Interviewer: The target is a rhodanese domain-containing protein from Ponticaulis sp., with this sequence: MLAFINQNETRTLQMKRITAPLILSALTFCGIANAEGIRTPDEVVAHMVEGVDHVDNAYVQERMKANPDLLLLDVRTVPEFKAGRIEGATNVPRGVVEFRMADGNYSSDQEIIVTCSMGYRAADVTKTLEEMGYTNVRAHRGTRSWQEAELPFDPPPAEDDE

The starting design is an 83-residue minibinder: DLLYMNKQIFQEEINHLYYVVEHIDDPEDKKEFSKFLDDLDEKVKDLVKESKDEQEKISIYLQGIQALNKYSRSYMLRKLKRQ

A model of the two together, with the target as the first chain:
């Protein structure tokens, strides 16, 4: 009589689960993984931006023109900001956002547009600011989209006038 | 290069948080926050070193960034809210 399907199915399930729990336990403790192993970059970014609609370049340009008190908040790293930025942006790197915004004495209805390079840091900060009580916060698609549209970027990449 | 960019973002953000930790007055909070940063930094470095797949490395850095942000948000909101 042949050895049975049940052992084979049980062994396969156990091997899969045994391998996964070791990796998942380490990653889950630090928040790096889900039950199925390491997520793809797209899956991670999708989670980061969940529930946040990004405004485009035209929206940002219109708001900068219409509201001189707009806070255009660039949450990129200091080296990124020094390499180039949207004119009028204030750099508050993500790691210190909660501190700097609390110290800034902004009203809860301050108009804030958060930008970064590709939008996922801006989405994270938008959620954070909303939890802090800010009611007028929007996430921008990012400085990469701004540069691809050839909009003014200070300092300019190679030419001052474009 | 997305790998290089996210590595640099992770490194800069964790460095900023180490600076924040040095200025925390409460010694229990300082110890707990420091341990979180140390453990996360070690885990991210180990996982990236063991990985042979560029997409997986990018994901590890992104998840490291996400973990830093979630921890910082939770800690800071607790300390900034007076009720």
């Amino acid at each position: 009589m042949l050895a049975f399907i049940n052992q084979n199915e049980t062994r396969t399930l156990q091997m899969k689960r045994i391998t996964a729990p070791l990796i998942l336990s380490a990653l889950t403790f630090c928040g790096i993984a889900n039950a199925e192993g390491i997520r793809t970059p797209d899956e991670v970014v999708a989670h980061m931006v969940e529930g946040v609609d990004h405004v485009d370049n035209a929206y940002v340009q219109e708001r900068m023109k219409a509201n001189p008190d707009l806070l255009l908040l660039d949450v990129r790293t200091v080296p990124e900001f020094k390499a180039g930025r949207i004119e009028g942006a204030t750099n508050v790197p993500r790691g210190v956002v909660e501190f700097r915004m609390a110290d800034g004495n902004y009203s809860s209805d301050q108009e804030i547009i958060v930008t970064c390079s590709m939008g996922y840091r801006a989405a994270d900060v938008t959620k954070t600011l909303e939890e802090m009580g800010y009611t007028n916060v929007r996430a921008h698609r990012g400085t990469r989209s701004w540069q691809e549209a050839e909009l003014p970027f200070d300092p300019p990449p190679a030419e001052d006038d474009e | 290069d997305l790998l290089y960019m996210n590595k640099q973002i992770f490194q800069e953000e964790i460095n900023h948080l180490y600076y924040v930790v040095e200025h925390i007055d409460d010694p229990e909070d300082k110890k707990e926050f420091s341990k979180f940063l140390d453990d996360l930094d070690e885990k991210v470095k180990d996982l990236v070193k063991e990985s042979k797949d560029e997409q997986e490395k990018i994901s590890i850095y992104l998840q490291g960034i996400q973990a830093l942000n979630k921890y910082s948000r939770s800690y800071m909101l607790r300390k900034l809210k007076r009720q």

Where do they meet?

Designer: Binder helix 1 runs past the target's Met118, Arg121 and the loop around Gly95. Helix 3 stretches from the target's Arg39 and Pro41 across Asp124 to Phe99 and Ala102, while helix 2 reaches target Ile32. All structures and outcomes here are computed, not measured.

Interviewer: The first variant changes binder isoleucine 9, which lies against target Arg121, and glutamine 63, which touches target Ile32 and Val44 and hydrogen-bonds to Arg39, both to arginine. Where does its predicted binding stand?

Designer: Far behind the start, with no reliable pose. Both changes put positive charge near target arginines, so repulsion is plausible, but neither can be blamed alone.

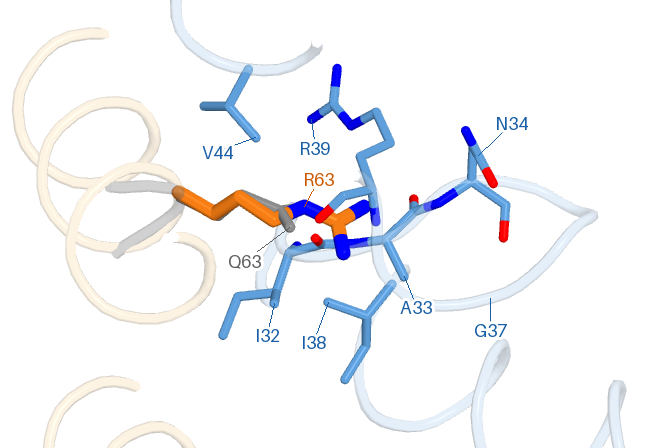
Glutamine 63 to arginine, overlaid on the earlier pose near target Ile32, Arg39 and Val44, with the old side chain gray, the new one orange and target residues blue. Throughout, dashed lines are the polar contacts of just the one model drawn; some don't hold up in repeat predictions, and the text doesn't count them.

Interviewer: Glutamate 13 rests on target Arg94, and serine 72 grazes target Gly95 and Glu98. Is binding predicted to be stronger with both changed to leucine?

Designer: No, much weaker, and the binder's placement is uncertain. These polar surroundings may suit greasy side chains poorly.

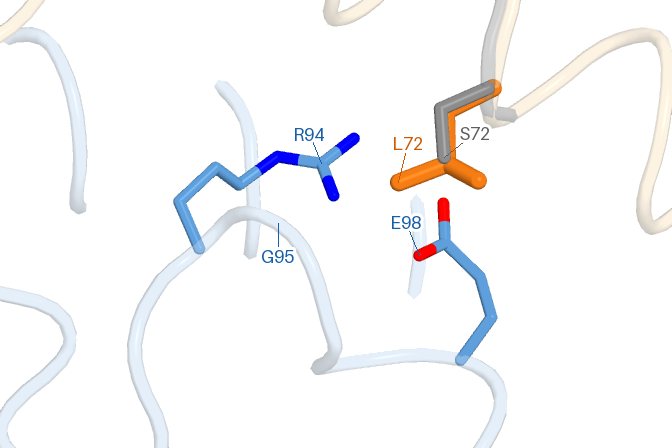
Serine 72 to leucine, overlaid on the earlier pose beside target Arg94, Gly95 and Glu98.

Interviewer: Take isoleucine 9, on target Arg121, to asparagine, and glutamate 12, on target Thr77 and Pro79, to isoleucine. Is that expected to outperform the start?

Designer: It underperforms badly, without a dependable pose. Asparagine may cover the arginine's carbon stem less well, though the change at 12 could matter as much.

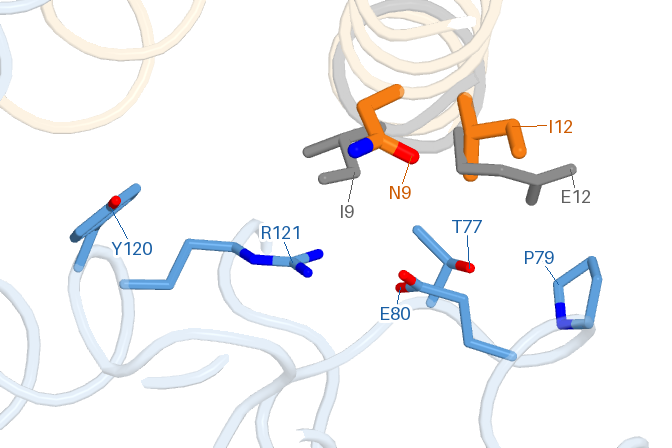
Isoleucine 9 to asparagine and glutamate 12 to isoleucine, with target Thr77, Pro79 and Arg121.

Interviewer: Glutamine 55 leans on target Pro41. Where do the predictions place a change to glutamate?

Designer: Level with the start. The similarly shaped glutamate keeps that contact, so charge seems unimportant here.

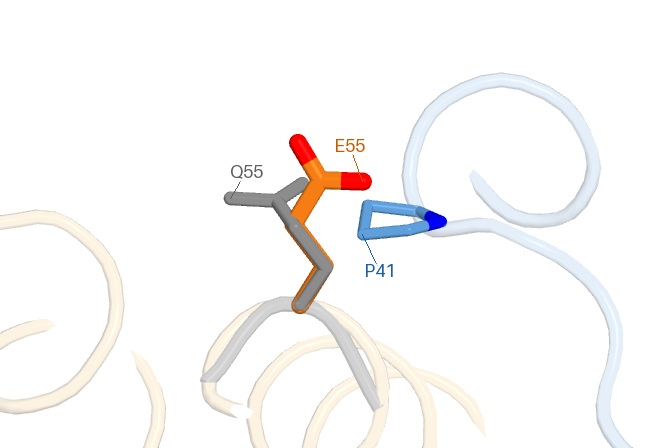
Glutamine 55 to glutamate, beside target Pro41.

Interviewer: Arginine 73 forms a salt bridge with target Asp124 and a hydrogen bond with Thr128, but sits near the target's positive Arg94. Does changing it to glutamine strengthen modelled binding?

Designer: No, it weakens it. Gln73 only brushes target Glu98, Thr128 and Glu131. The lost bonds apparently outweigh any relief from repulsion.

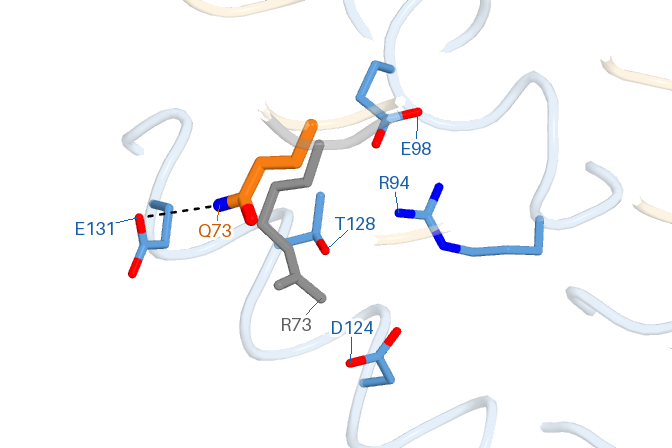
Arginine 73 to glutamine, among target Arg94, Asp124 and Thr128.

Interviewer: Leucine 47, on target Ile32, goes to histidine, and leucine 80, on target Glu98 and Ala102, to phenylalanine. Is it fair to expect better binding?

Designer: The prediction is on par. His47 has no stable partner, while Phe80 still meets target Ala102, suggesting room for another large hydrophobic residue there.

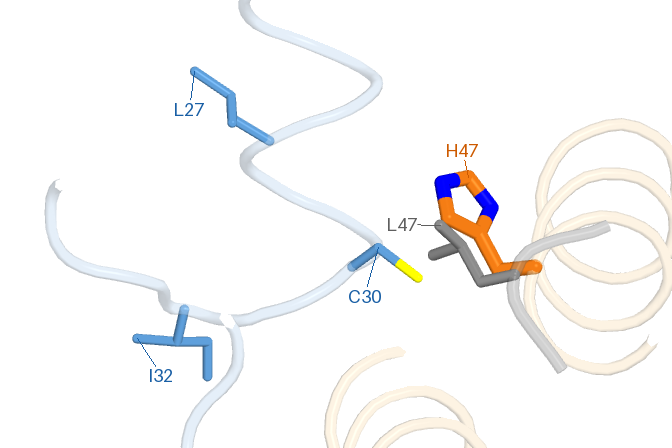
Leucine 47 to histidine, near target Leu27, Cys30 and Ile32.

Interviewer: Histidine 16 sits against target Pro93 and Gly95. How does a change to glutamine compare in predicted binding?

Designer: About level. Gln16 touches target Pro93 and Val96, and small gains and losses in packing elsewhere may cancel out.

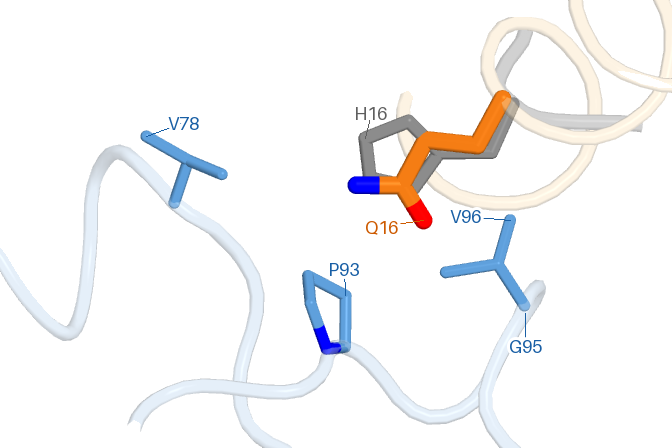
Histidine 16 to glutamine, with target Pro93, Gly95 and Val96.

Interviewer: Leucine 40 skims target Cys30 and Ile32, as serine 72 does target Gly95 and Glu98. Is leucine 40 to valine with serine 72 to aspartate a stronger predicted binder?

Designer: No, a far weaker one, with no trustworthy pose. Aspartate could repel target Glu98, or the smaller valine could loosen the binder's own core.

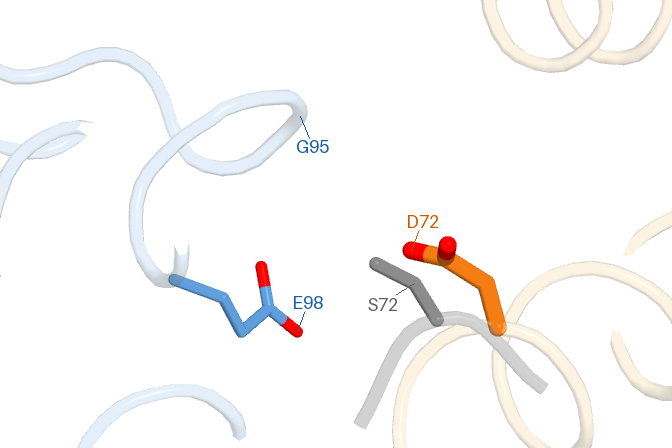
Serine 72 to aspartate, beside target Gly95 and Glu98.

Interviewer: The binder's valine 44, just reaching target Ile32, goes to glutamate, and leucine 80, on target Glu98 and Ala102, to valine. Does this outperform the start in the predictions?

Designer: It underperforms. Glu44 still grazes target Ile32, but Val80 loses steady contact. Since the Phe80 variant holds level, valine may be too short, although the two changes aren't separated.

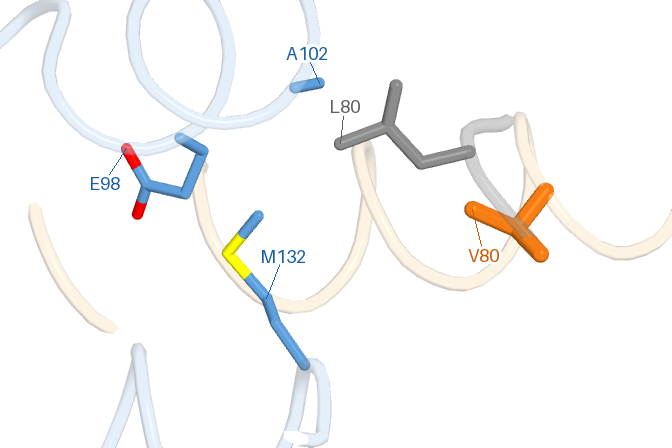
Leucine 80 to valine, with target Glu98, Ala102 and Met132.

Interviewer: Back at histidine 16, against target Pro93 and Gly95, where does a change to glutamate stand?

Designer: Ahead in predicted binding, so it becomes the current lead. The pose shifts, and Glu16 keeps both contacts while hydrogen-bonding to the backbone of target Gly95. Glutamine gives no gain, which points to the carboxylate, a strong acceptor for a backbone NH.

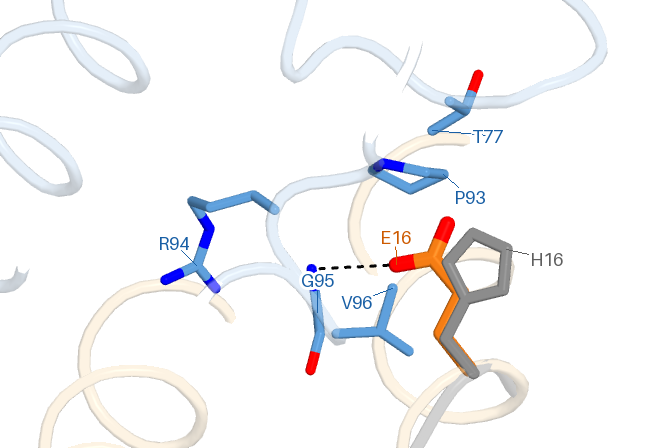
Histidine 16 to glutamate near target Pro93 and Gly95, with the old binder overlaid on the new pose.

Interviewer: In that lead, glutamine 66 hydrogen-bonds to target Arg39 and touches Met48, while serine 72 hydrogen-bonds to target Glu98 and touches Phe99. Is glutamine 66 to glutamate with serine 72 to glutamine computed to bind more strongly?

Designer: Yes, and both join Glu16 in the current lead. Glu66 forms a salt bridge with target Arg39, hydrogen-bonds to His47 and stays on Met48. Gln72 hydrogen-bonds to both target Glu98 and the Gly95 backbone. The pose shifts, with binder His23 meeting target Phe99 as binder Val20 and Tyr75 leave it. Charge pairing, longer reach or both could explain the gain.

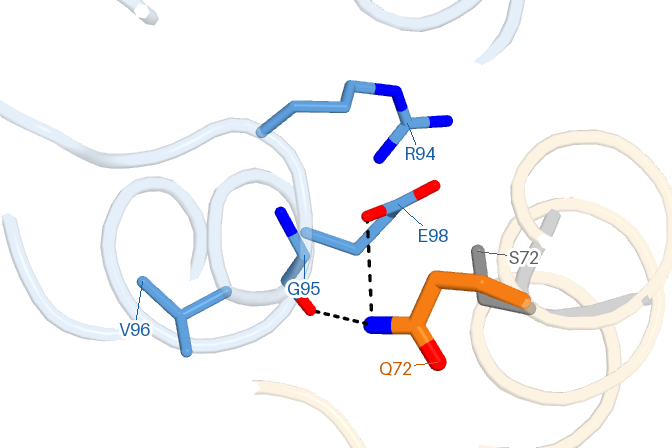
Serine 72 to glutamine near target Gly95 and Glu98, with the old binder overlaid on the new pose.

Interviewer: Glutamate 54 and lysine 81 have no lasting target contact. Is glutamate 54 to proline with lysine 81 to alanine expected to beat the current lead?

Designer: It performs on par. Neither new residue engages the target, and binder Gln55 leaves target Pro41. Proline is probably tolerated because it sits near the start of helix 3.

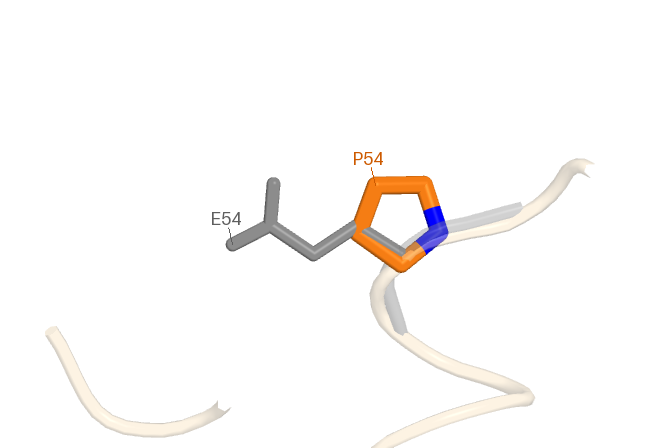
Glutamate 54 to proline, with the old binder overlaid on the new pose and no target residue close enough to draw.

Interviewer: Valine 20 now rests on target Val96. Where does changing it to proline leave predicted binding?

Designer: Behind the current lead. Pro20 touches target Val96 and Phe99, but binder His23 and Leu77 lose packing, and Asn69 loses its hydrogen bond to target Asp124. Proline this far into a helix may distort it.

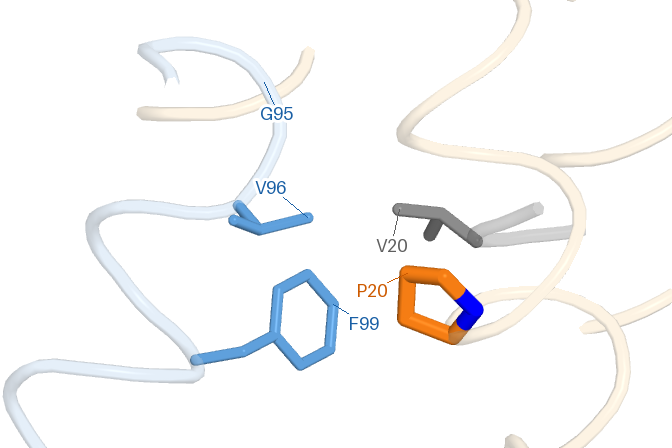
Valine 20 to proline, with target Gly95, Val96 and Phe99.

Interviewer: Leucine 17 lies on target Gly95. Does a change to arginine make a stronger predicted binder?

Designer: No, about as strong. Arg17 keeps that contact in a shifted pose but approaches target Arg94. A new salt bridge from binder Arg73 to target Glu131 may offset the repulsion.

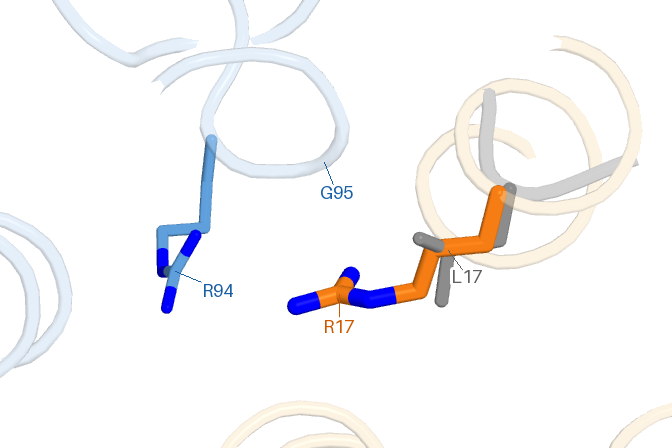
Leucine 17 to arginine, beside target Arg94 and Gly95.

Interviewer: Glutamate 28, with no regular target partner, goes to lysine, and glutamate 56, on target Ile38, to alanine. Does that outperform the current lead?

Designer: Modelled binding is on par. Lys28 stays unengaged and Ala56 scarcely reaches target Ile38, so that contact looks dispensable.

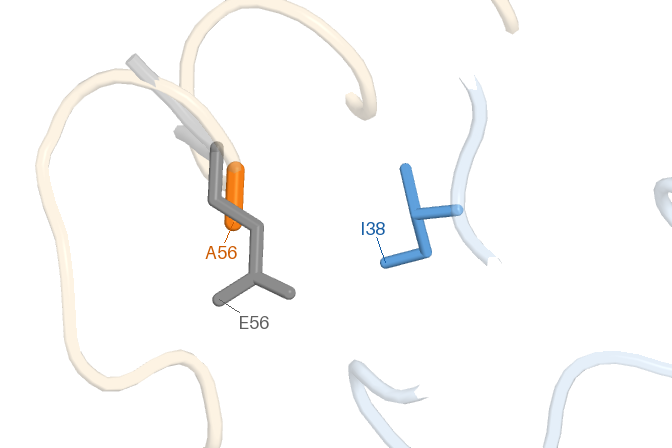
Glutamate 56 to alanine, beside target Ile38.

Interviewer: Lysine 49 makes no consistent target contact. Where does a change to serine stand?

Designer: Level in predicted binding, presumably because serine makes none either.

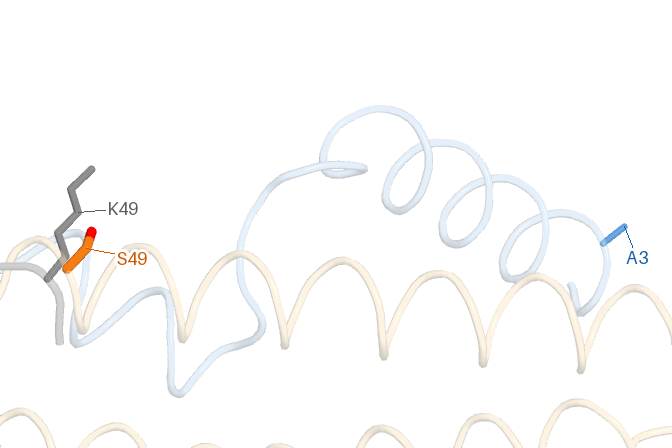
Lysine 49 to serine, with target Ala3.

Interviewer: Aspartate 38 also lacks a steady partner. Is binding expected to be stronger with it changed to valine?

Designer: No, much the same. Val38 likewise stays out of the interface.

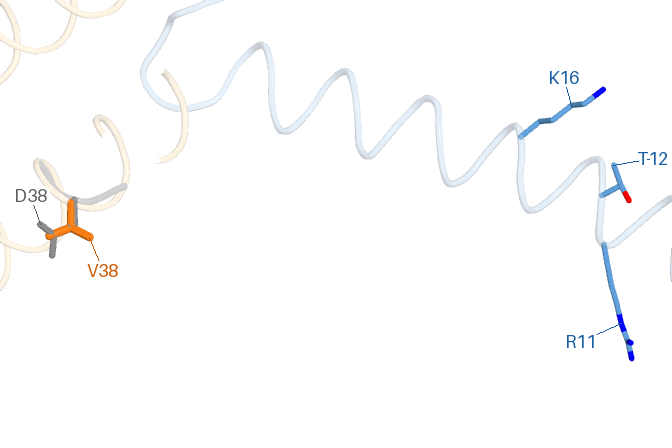
Aspartate 38 to valine, with target Arg11, Thr12 and Lys16.

Interviewer: Asparagine 15, outside the interface, goes to lysine, and isoleucine 65, now on target Tyr120, to glutamine. Is that predicted to outperform the current lead?

Designer: It underperforms. Lys15 finds no partner, while Gln65 hydrogen-bonds to target Arg94. The pose shifts, and binder Glu13 gains a salt bridge with that arginine, but Glu16 loses target Gly95 and His23 loses target Phe99. The new polar contacts apparently don't repay the lost packing and backbone bond, though neither change is tested alone.

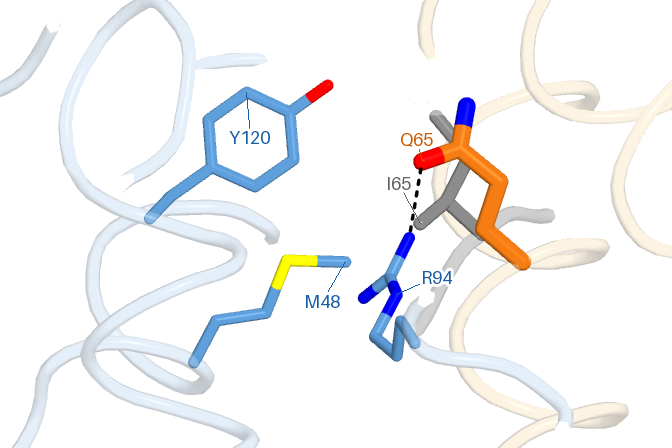
Isoleucine 65 to glutamine, among target Met48, Arg94 and Tyr120.

Interviewer: Which design comes out best overall?

Designer: The one carrying histidine 16 to glutamate, glutamine 66 to glutamate and serine 72 to glutamine. Its predicted binding is far better than the start's, with a confidently modelled interface: DLLYMNKQIFQEEINELYYVVEHIDDPEDKKEFSKFLDDLDEKVKDLVKESKDEQEKISIYLQGIEALNKYQRSYMLRKLKRQ

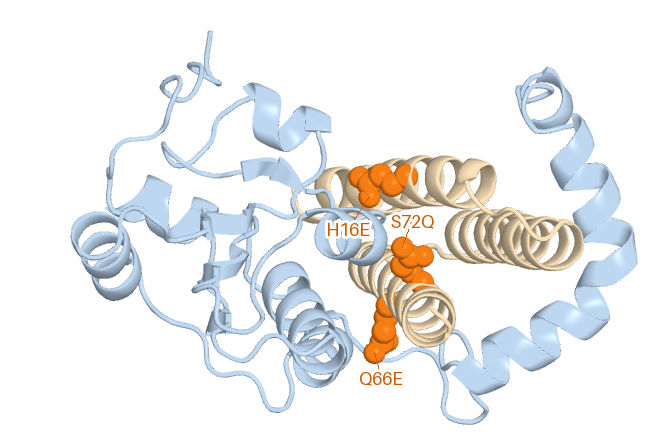
The final complex, with the target pale blue, the binder pale orange and the side chains that differ from the start as orange spheres.

Interviewer: What does this target want from a binder?

Designer: The predictions favor well-placed polar groups: glutamate at 16 for the backbone of target Gly95, and arginine at 73 for target Asp124 and Thr128. As a pair, they favor glutamate at 66 for target Arg39 and His47 with glutamine at 72 for target Gly95 and Glu98.

Around these, the best design keeps hydrophobic Ile9 on target Arg121, Leu62 and Ile65 on target Tyr120, and a large nonpolar residue at 80 on target Ala102, while Gln63 hydrogen-bonds to target Arg39. Support for those comes only from contacts or paired changes.

The predictions disfavor proline at 20 and glutamine at 73. Paired changes also caution against arginine at 9 and 63, leucine or aspartate at 72, glutamine at 65 and valine at 80. The changes outside the interface, when made on their own, bring no predicted gain.